# A nanobody against a DUF2795 protein

The target was a DUF2795 domain-containing protein from Oceanidesulfovibrio, possibly a single domain of it. Its site was a mostly helical surface mixing charged and hydrophobic side chains.

Target sequence: MSHYKPEEMAALSRYLKDANFPATRKSIMELAVENGAPERSLEALAKIPDRDYIHLDDVVEQVGSLHK

Starting nanobody: QVQLVESGGGVVQPGRSLRLSCAASGSLSGAIELGWYRQAPGKQRELVASIFVLDGEINYADSVKGRFTISRDNSKNTMYLQMNSLKPEDTAVYYCYAFLIVRRPDGSLGLGDYWGQGTQVTVSS

All structures and binding outcomes here came from computational prediction, not measurement. Residues are numbered sequentially along each chain, without an antibody numbering scheme. Every mutation was in the binder, and each trial was compared with the parent sequence, the best design up to that point.

## CDR1 and CDR2 around the target's Glu43

Swapping in Leu54Ala gave a weaker predicted binder. In CDR2, Leu54 had packed against the target's Glu39 and Arg40 and made a backbone hydrogen bond to Glu43. The variant had no reliable pose. Alanine offers the same backbone groups, so the missing side-chain packing was the likelier cause.

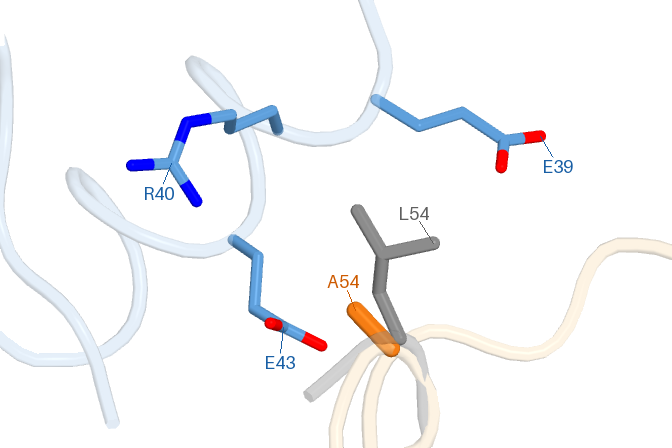
Leu54Ala on the parent's pose near target Glu39, Arg40 and Glu43, with the old side chain gray, the new one orange and target residues blue. Throughout, dashed lines are the polar contacts of just the one model drawn; the text goes by what most predictions agree on, which may be fewer bonds.

With Ile32Phe, binding was expected to fall sharply. Ile32, in CDR1, had rested against the target's Glu43. The variant could not be placed confidently, perhaps because a rigid ring needed more room than this spot allowed.

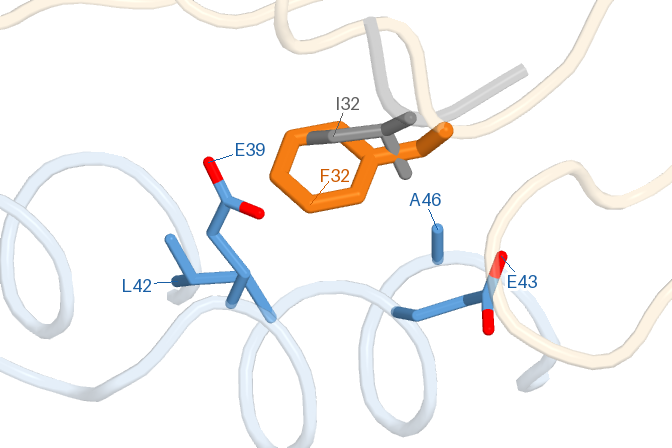
Ile32Phe beside target Glu39, Leu42, Glu43 and Ala46.

The predicted effect of Phe52Asp on affinity was detrimental. This CDR2 ring had covered the target's Glu43, Ala46 and Lys47. Aspartate removed that broad surface and would have brought negative charge near Glu43, either of which might explain why no dependable pose emerged.

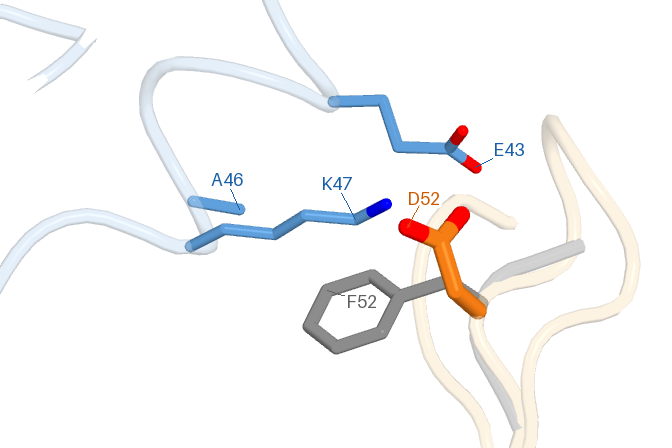
Phe52Asp on the parent's pose near target Glu43, Ala46 and Lys47.

## CDR3 at the target's Met29, and the neighboring loops

Phe99His greatly worsened modelled binding. Phe99, in CDR3, had packed against the target's Met29, and the variant's placement was uncertain. Histidine is also aromatic, but its polar ring was probably a poor partner for methionine.

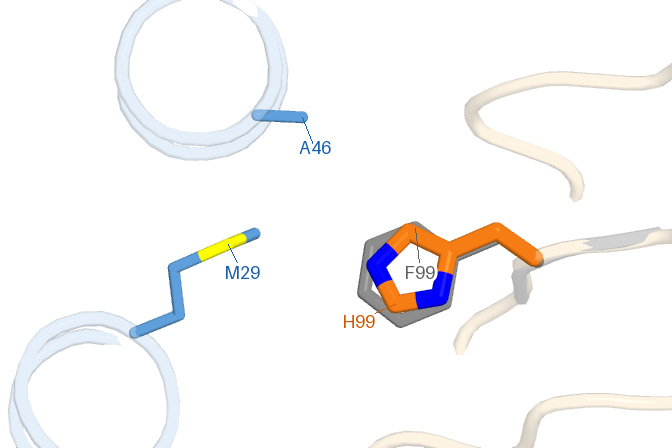
Phe99His on the parent's pose near target Met29 and Ala46.

Swapping in Phe99Ile left predicted binding about equal to that of the parent sequence, which was retained. Isoleucine only grazed the target's Met29, but the binder's Ile32 gained packing on target Leu42, and its Asp113 on target Lys26. These gains may have offset the looser contact.

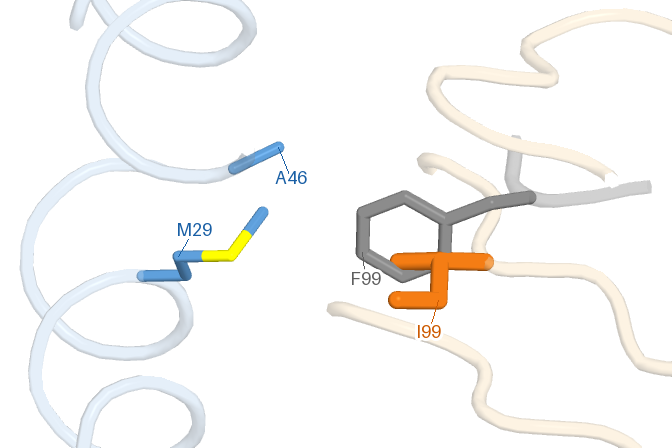
Phe99Ile beside target Met29 and Ala46.

With Gly30His/Leu54Tyr, binding was expected to decrease. Gly30, in CDR1, had made no steady contact, whereas Leu54 had lain against the target's Glu39 and Arg40. No convincing pose was found. Tyrosine may have fitted poorly, but its effect could not be separated from that of losing a flexible glycine.

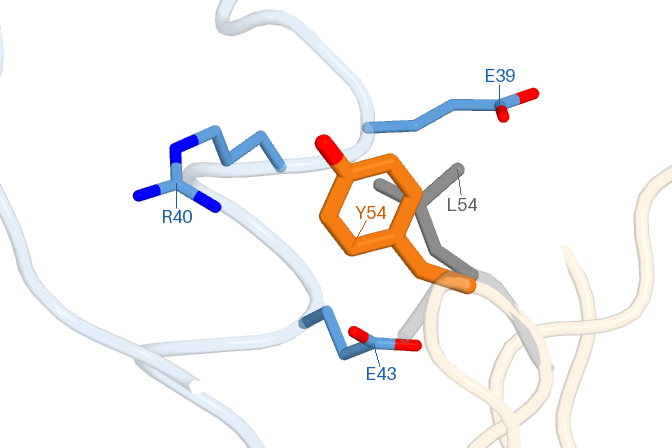
Leu54Tyr on the parent's pose near target Glu39, Arg40 and Glu43.

Leu111Lys had a strongly detrimental effect on predicted affinity. Leu111, in CDR3, had covered the target's Met29, Glu30 and Val33. Although lysine could in principle pair with Glu30, the variant lacked a credible pose, suggesting that this largely hydrophobic patch tolerated a charge poorly.

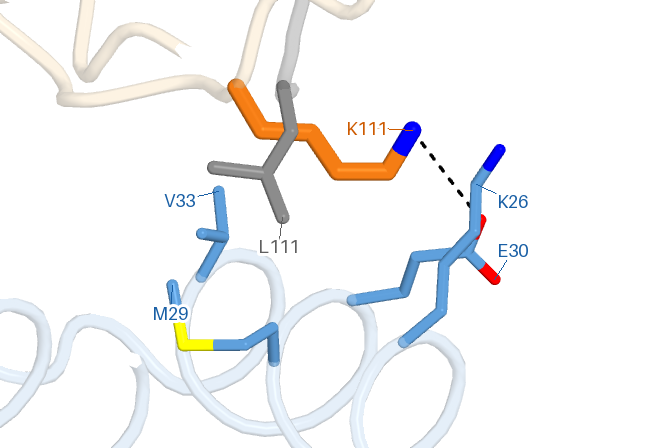
Leu111Lys beside target Lys26, Met29, Glu30 and Val33.

## Along the helix from the target's Glu39 to Lys47

Modelled binding worsened with Ile32Val. One carbon smaller, valine only brushed the target's Glu43 and Ala46, and the pose shifted. The binder's Glu33 and Arg103 formed salt bridges with target Arg25 and Glu39, respectively, and its Ile101 reached Glu43. In CDR2, however, Phe52 lost its packing on Glu43, Val53 its backbone hydrogen bond to that residue, and Leu54 its packing on Glu39. The new charge pairs apparently did not compensate.

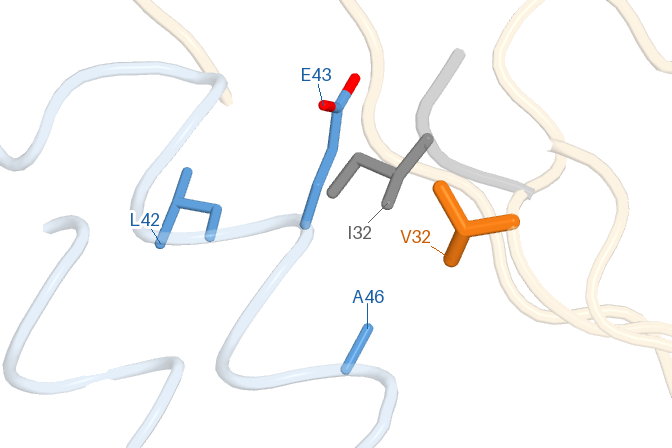
Ile32Val beside target Leu42, Glu43 and Ala46.

Introducing Leu54Thr produced a weaker predicted binder, with no trustworthy pose. Shorter and more polar than leucine, threonine probably could not reproduce the packing along the aliphatic stems of the target's Glu39 and Arg40.

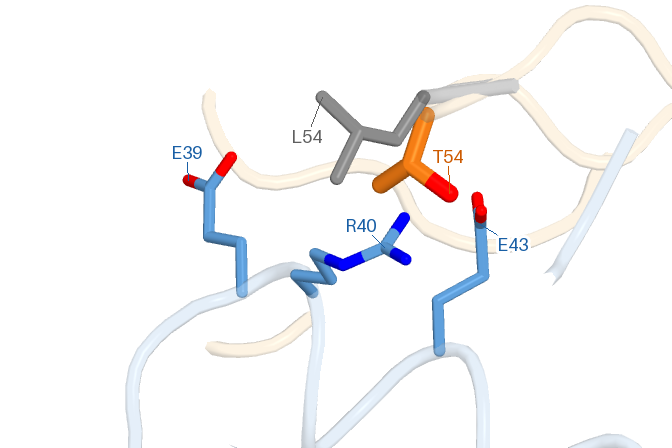
Leu54Thr on the parent's pose near target Glu39, Arg40 and Glu43.

With Glu57Leu, binding was expected to drop below that of the parent sequence. Glu57, in CDR2, had formed a salt bridge with the target's Lys47. Leucine made no lasting contact, and the binder's Leu54 also lost its packing on target Glu39, so the charge pair may have helped seat the loop.

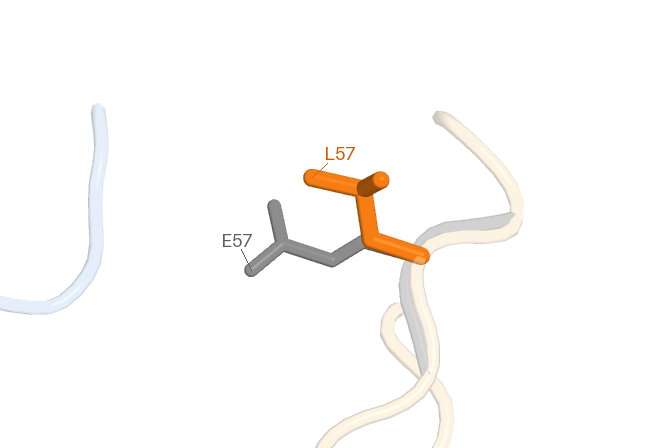
Glu57Leu, with the old binder laid onto the new pose and no target residue close enough to draw.

The computed effect of Ile32Lys/Leu109Tyr on affinity was severely detrimental. Ile32 had packed on the target's Glu43, while Leu109, in CDR3, had only skimmed target Val33. The variant could not be positioned reliably. Earlier results at position 32 made lysine a suspect, but neither mutation was tested alone.

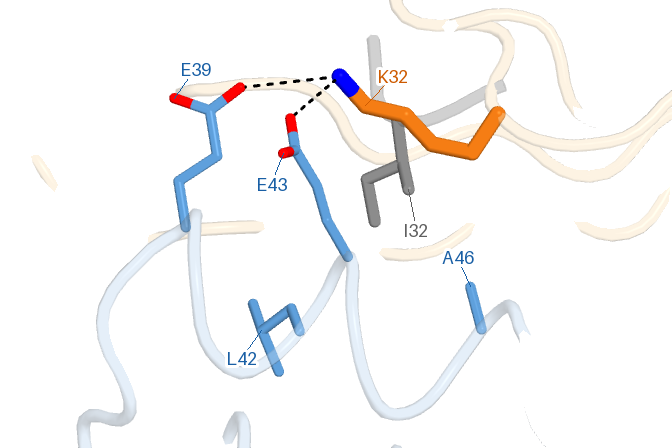
Ile32Lys beside target Glu39, Leu42, Glu43 and Ala46.

## The target's Met29 and Glu43

Phe99Leu improved modelled binding and was carried forward. Leucine preserved the packing on the target's Met29, and the binder's Ile32 gained contact with target Leu42. Isoleucine at position 99 had allowed that same gain while nearly losing Met29. Leucine, which branches farther from the backbone, seemed to permit both contacts.

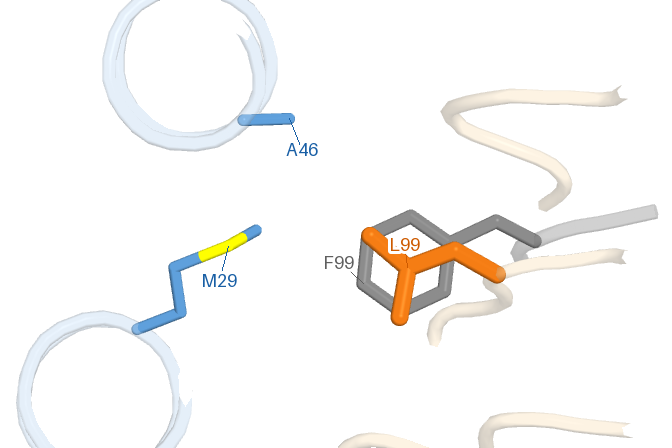
Phe99Leu beside target Met29 and Ala46.

Swapping in Ile32Tyr/Phe52Asp gave a much weaker predicted binder, without a dependable pose. Ile32 had been packing on the target's Leu42 and Glu43, and Phe52 on Glu43, Ala46 and Lys47. Both Phe52Asp and a ring at position 32 had fared poorly before, so either mutation could have contributed.

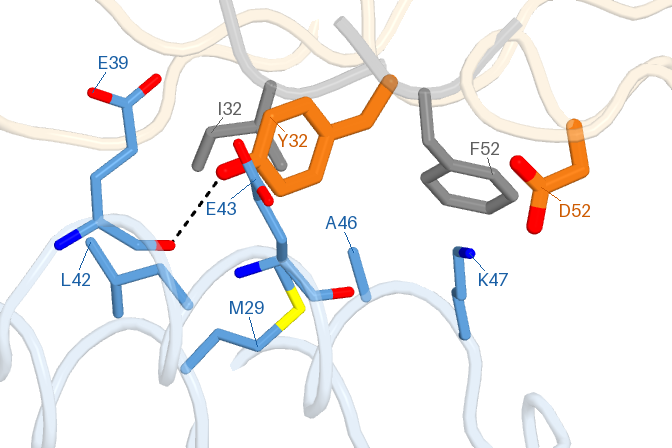
Ile32Tyr/Phe52Asp beside target Met29, Glu39, Leu42, Glu43, Ala46 and Lys47.

With Asp55Ser, binding was expected to increase, and the mutation joined the parent sequence. Asp55, in CDR2, had formed a salt bridge with the target's Lys47 but also sat close to the like-charged Glu43. Serine kept the backbone hydrogen bond to Glu43 and added another through its side chain. Replacing repulsion with a hydrogen bond apparently outweighed the lost salt bridge.

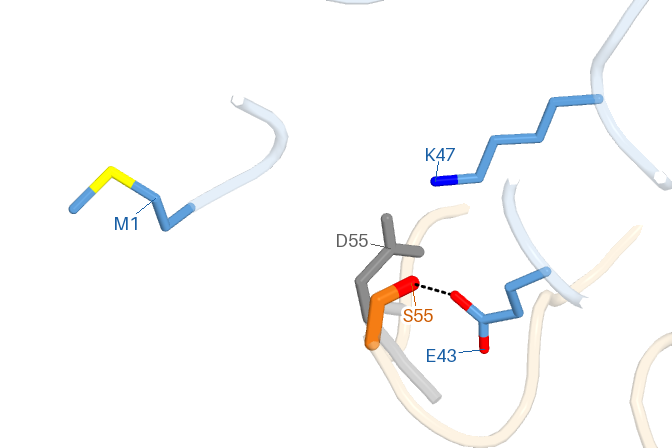
Asp55Ser beside target Met1, Glu43 and Lys47.

## CDR3 near the target's Val33

The predicted effect of Leu111Val on affinity was detrimental. Valine packed on the target's Met29 and Glu30, as leucine had in the parent sequence. The binder's Leu109 even gained packing on target Val33, and its Asp113 on target Lys26. The contacts therefore did not explain the decline.

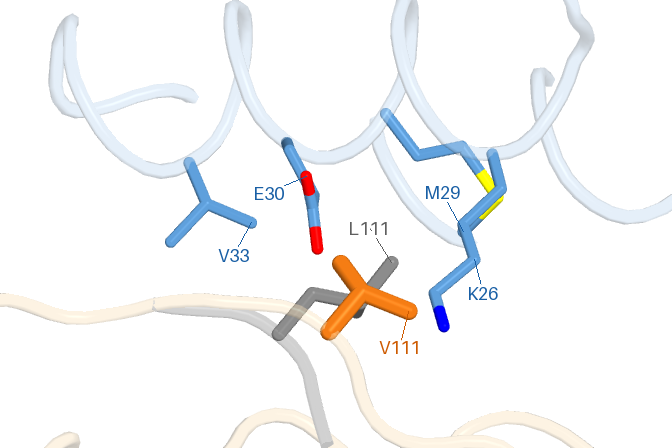
Leu111Val beside target Lys26, Met29, Glu30 and Val33.

Modelled binding worsened with Phe52Tyr/Gly110Leu. Tyrosine retained the packing on the target's Glu43, Ala46 and Lys47, and leucine at CDR3 position 110, like glycine, scarcely reached target Val33. However, the binder's Arg104 lost its salt bridge with target Glu34. Replacing glycine may have reshaped CDR3, though the added hydroxyl at position 52 could not be ruled out.

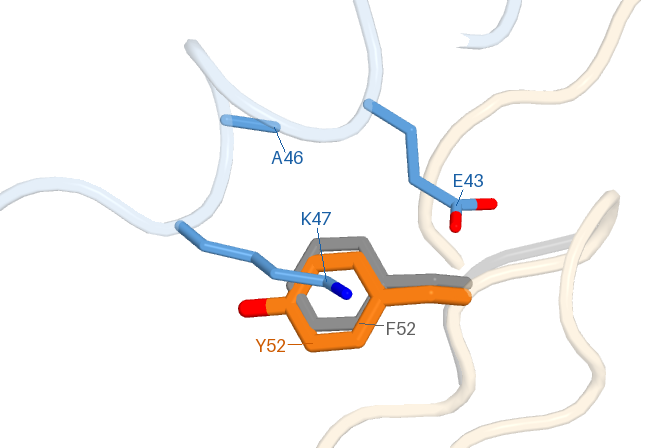
Phe52Tyr beside target Glu43, Ala46 and Lys47.

Swapping in Glu33Val/Leu109Arg gave a stronger predicted binder, and both mutations were kept. Position 33, in CDR1, made only marginal contact with the target's Ala46 before and after. Leu109 had just grazed target Val33 and Glu34, whereas arginine packed on Val33 and Gly36 and hydrogen-bonded to the backbone of Val33 and Ala37. Arginine's long reach and hydrogen-bond donors suit exposed carbonyls at a helix end. This offered a plausible explanation, but neither mutation was isolated.

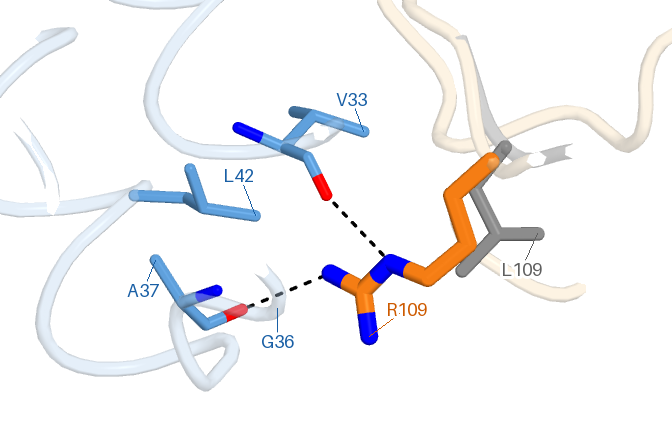
Leu109Arg beside target Val33, Gly36, Ala37 and Leu42.

## The complete interface

The best design overall carried Glu33Val/Asp55Ser/Phe99Leu/Leu109Arg. It was predicted to bind far better than the starting nanobody, with moderate confidence in the modelled interface.

Final nanobody: QVQLVESGGGVVQPGRSLRLSCAASGSLSGAIVLGWYRQAPGKQRELVASIFVLSGEINYADSVKGRFTISRDNSKNTMYLQMNSLKPEDTAVYYCYALLIVRRPDGSRGLGDYWGQGTQVTVSS

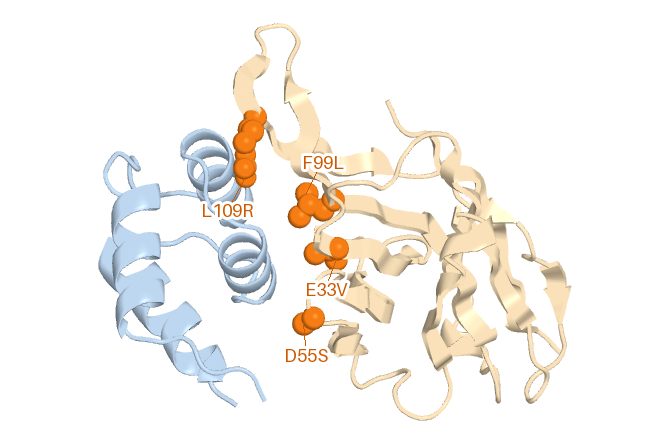
The final complex, with the target pale blue, the binder pale orange and side chains that differ from the start as orange spheres.

The predictions favored closely fitted hydrophobic side chains on the binder: isoleucine at 32 against target Leu42, phenylalanine at 52 across Glu43, Ala46 and Lys47, leucine at 54 along Glu39 and Arg40, and leucines at 99 and 111 on Met29. The binder's Ile101 also packed on Leu42 but was never varied.

Around this packing, they favored a small neutral hydrogen-bond donor at binder position 55 for target Glu43, and glutamate at 57 for Lys47. Arginine at 109, reaching the target's backbone, was favored together with valine at 33. The binder's Arg104 and Asp113, both untested, supplied salt bridges to target Glu34 and Lys26.

The predictions argued against shortening the side chains at binder positions 32, 54 or 111, placing a ring at 32, introducing a polar ring at 99 or charge at 52 or 111, and crowding the target's Glu43 with another acid.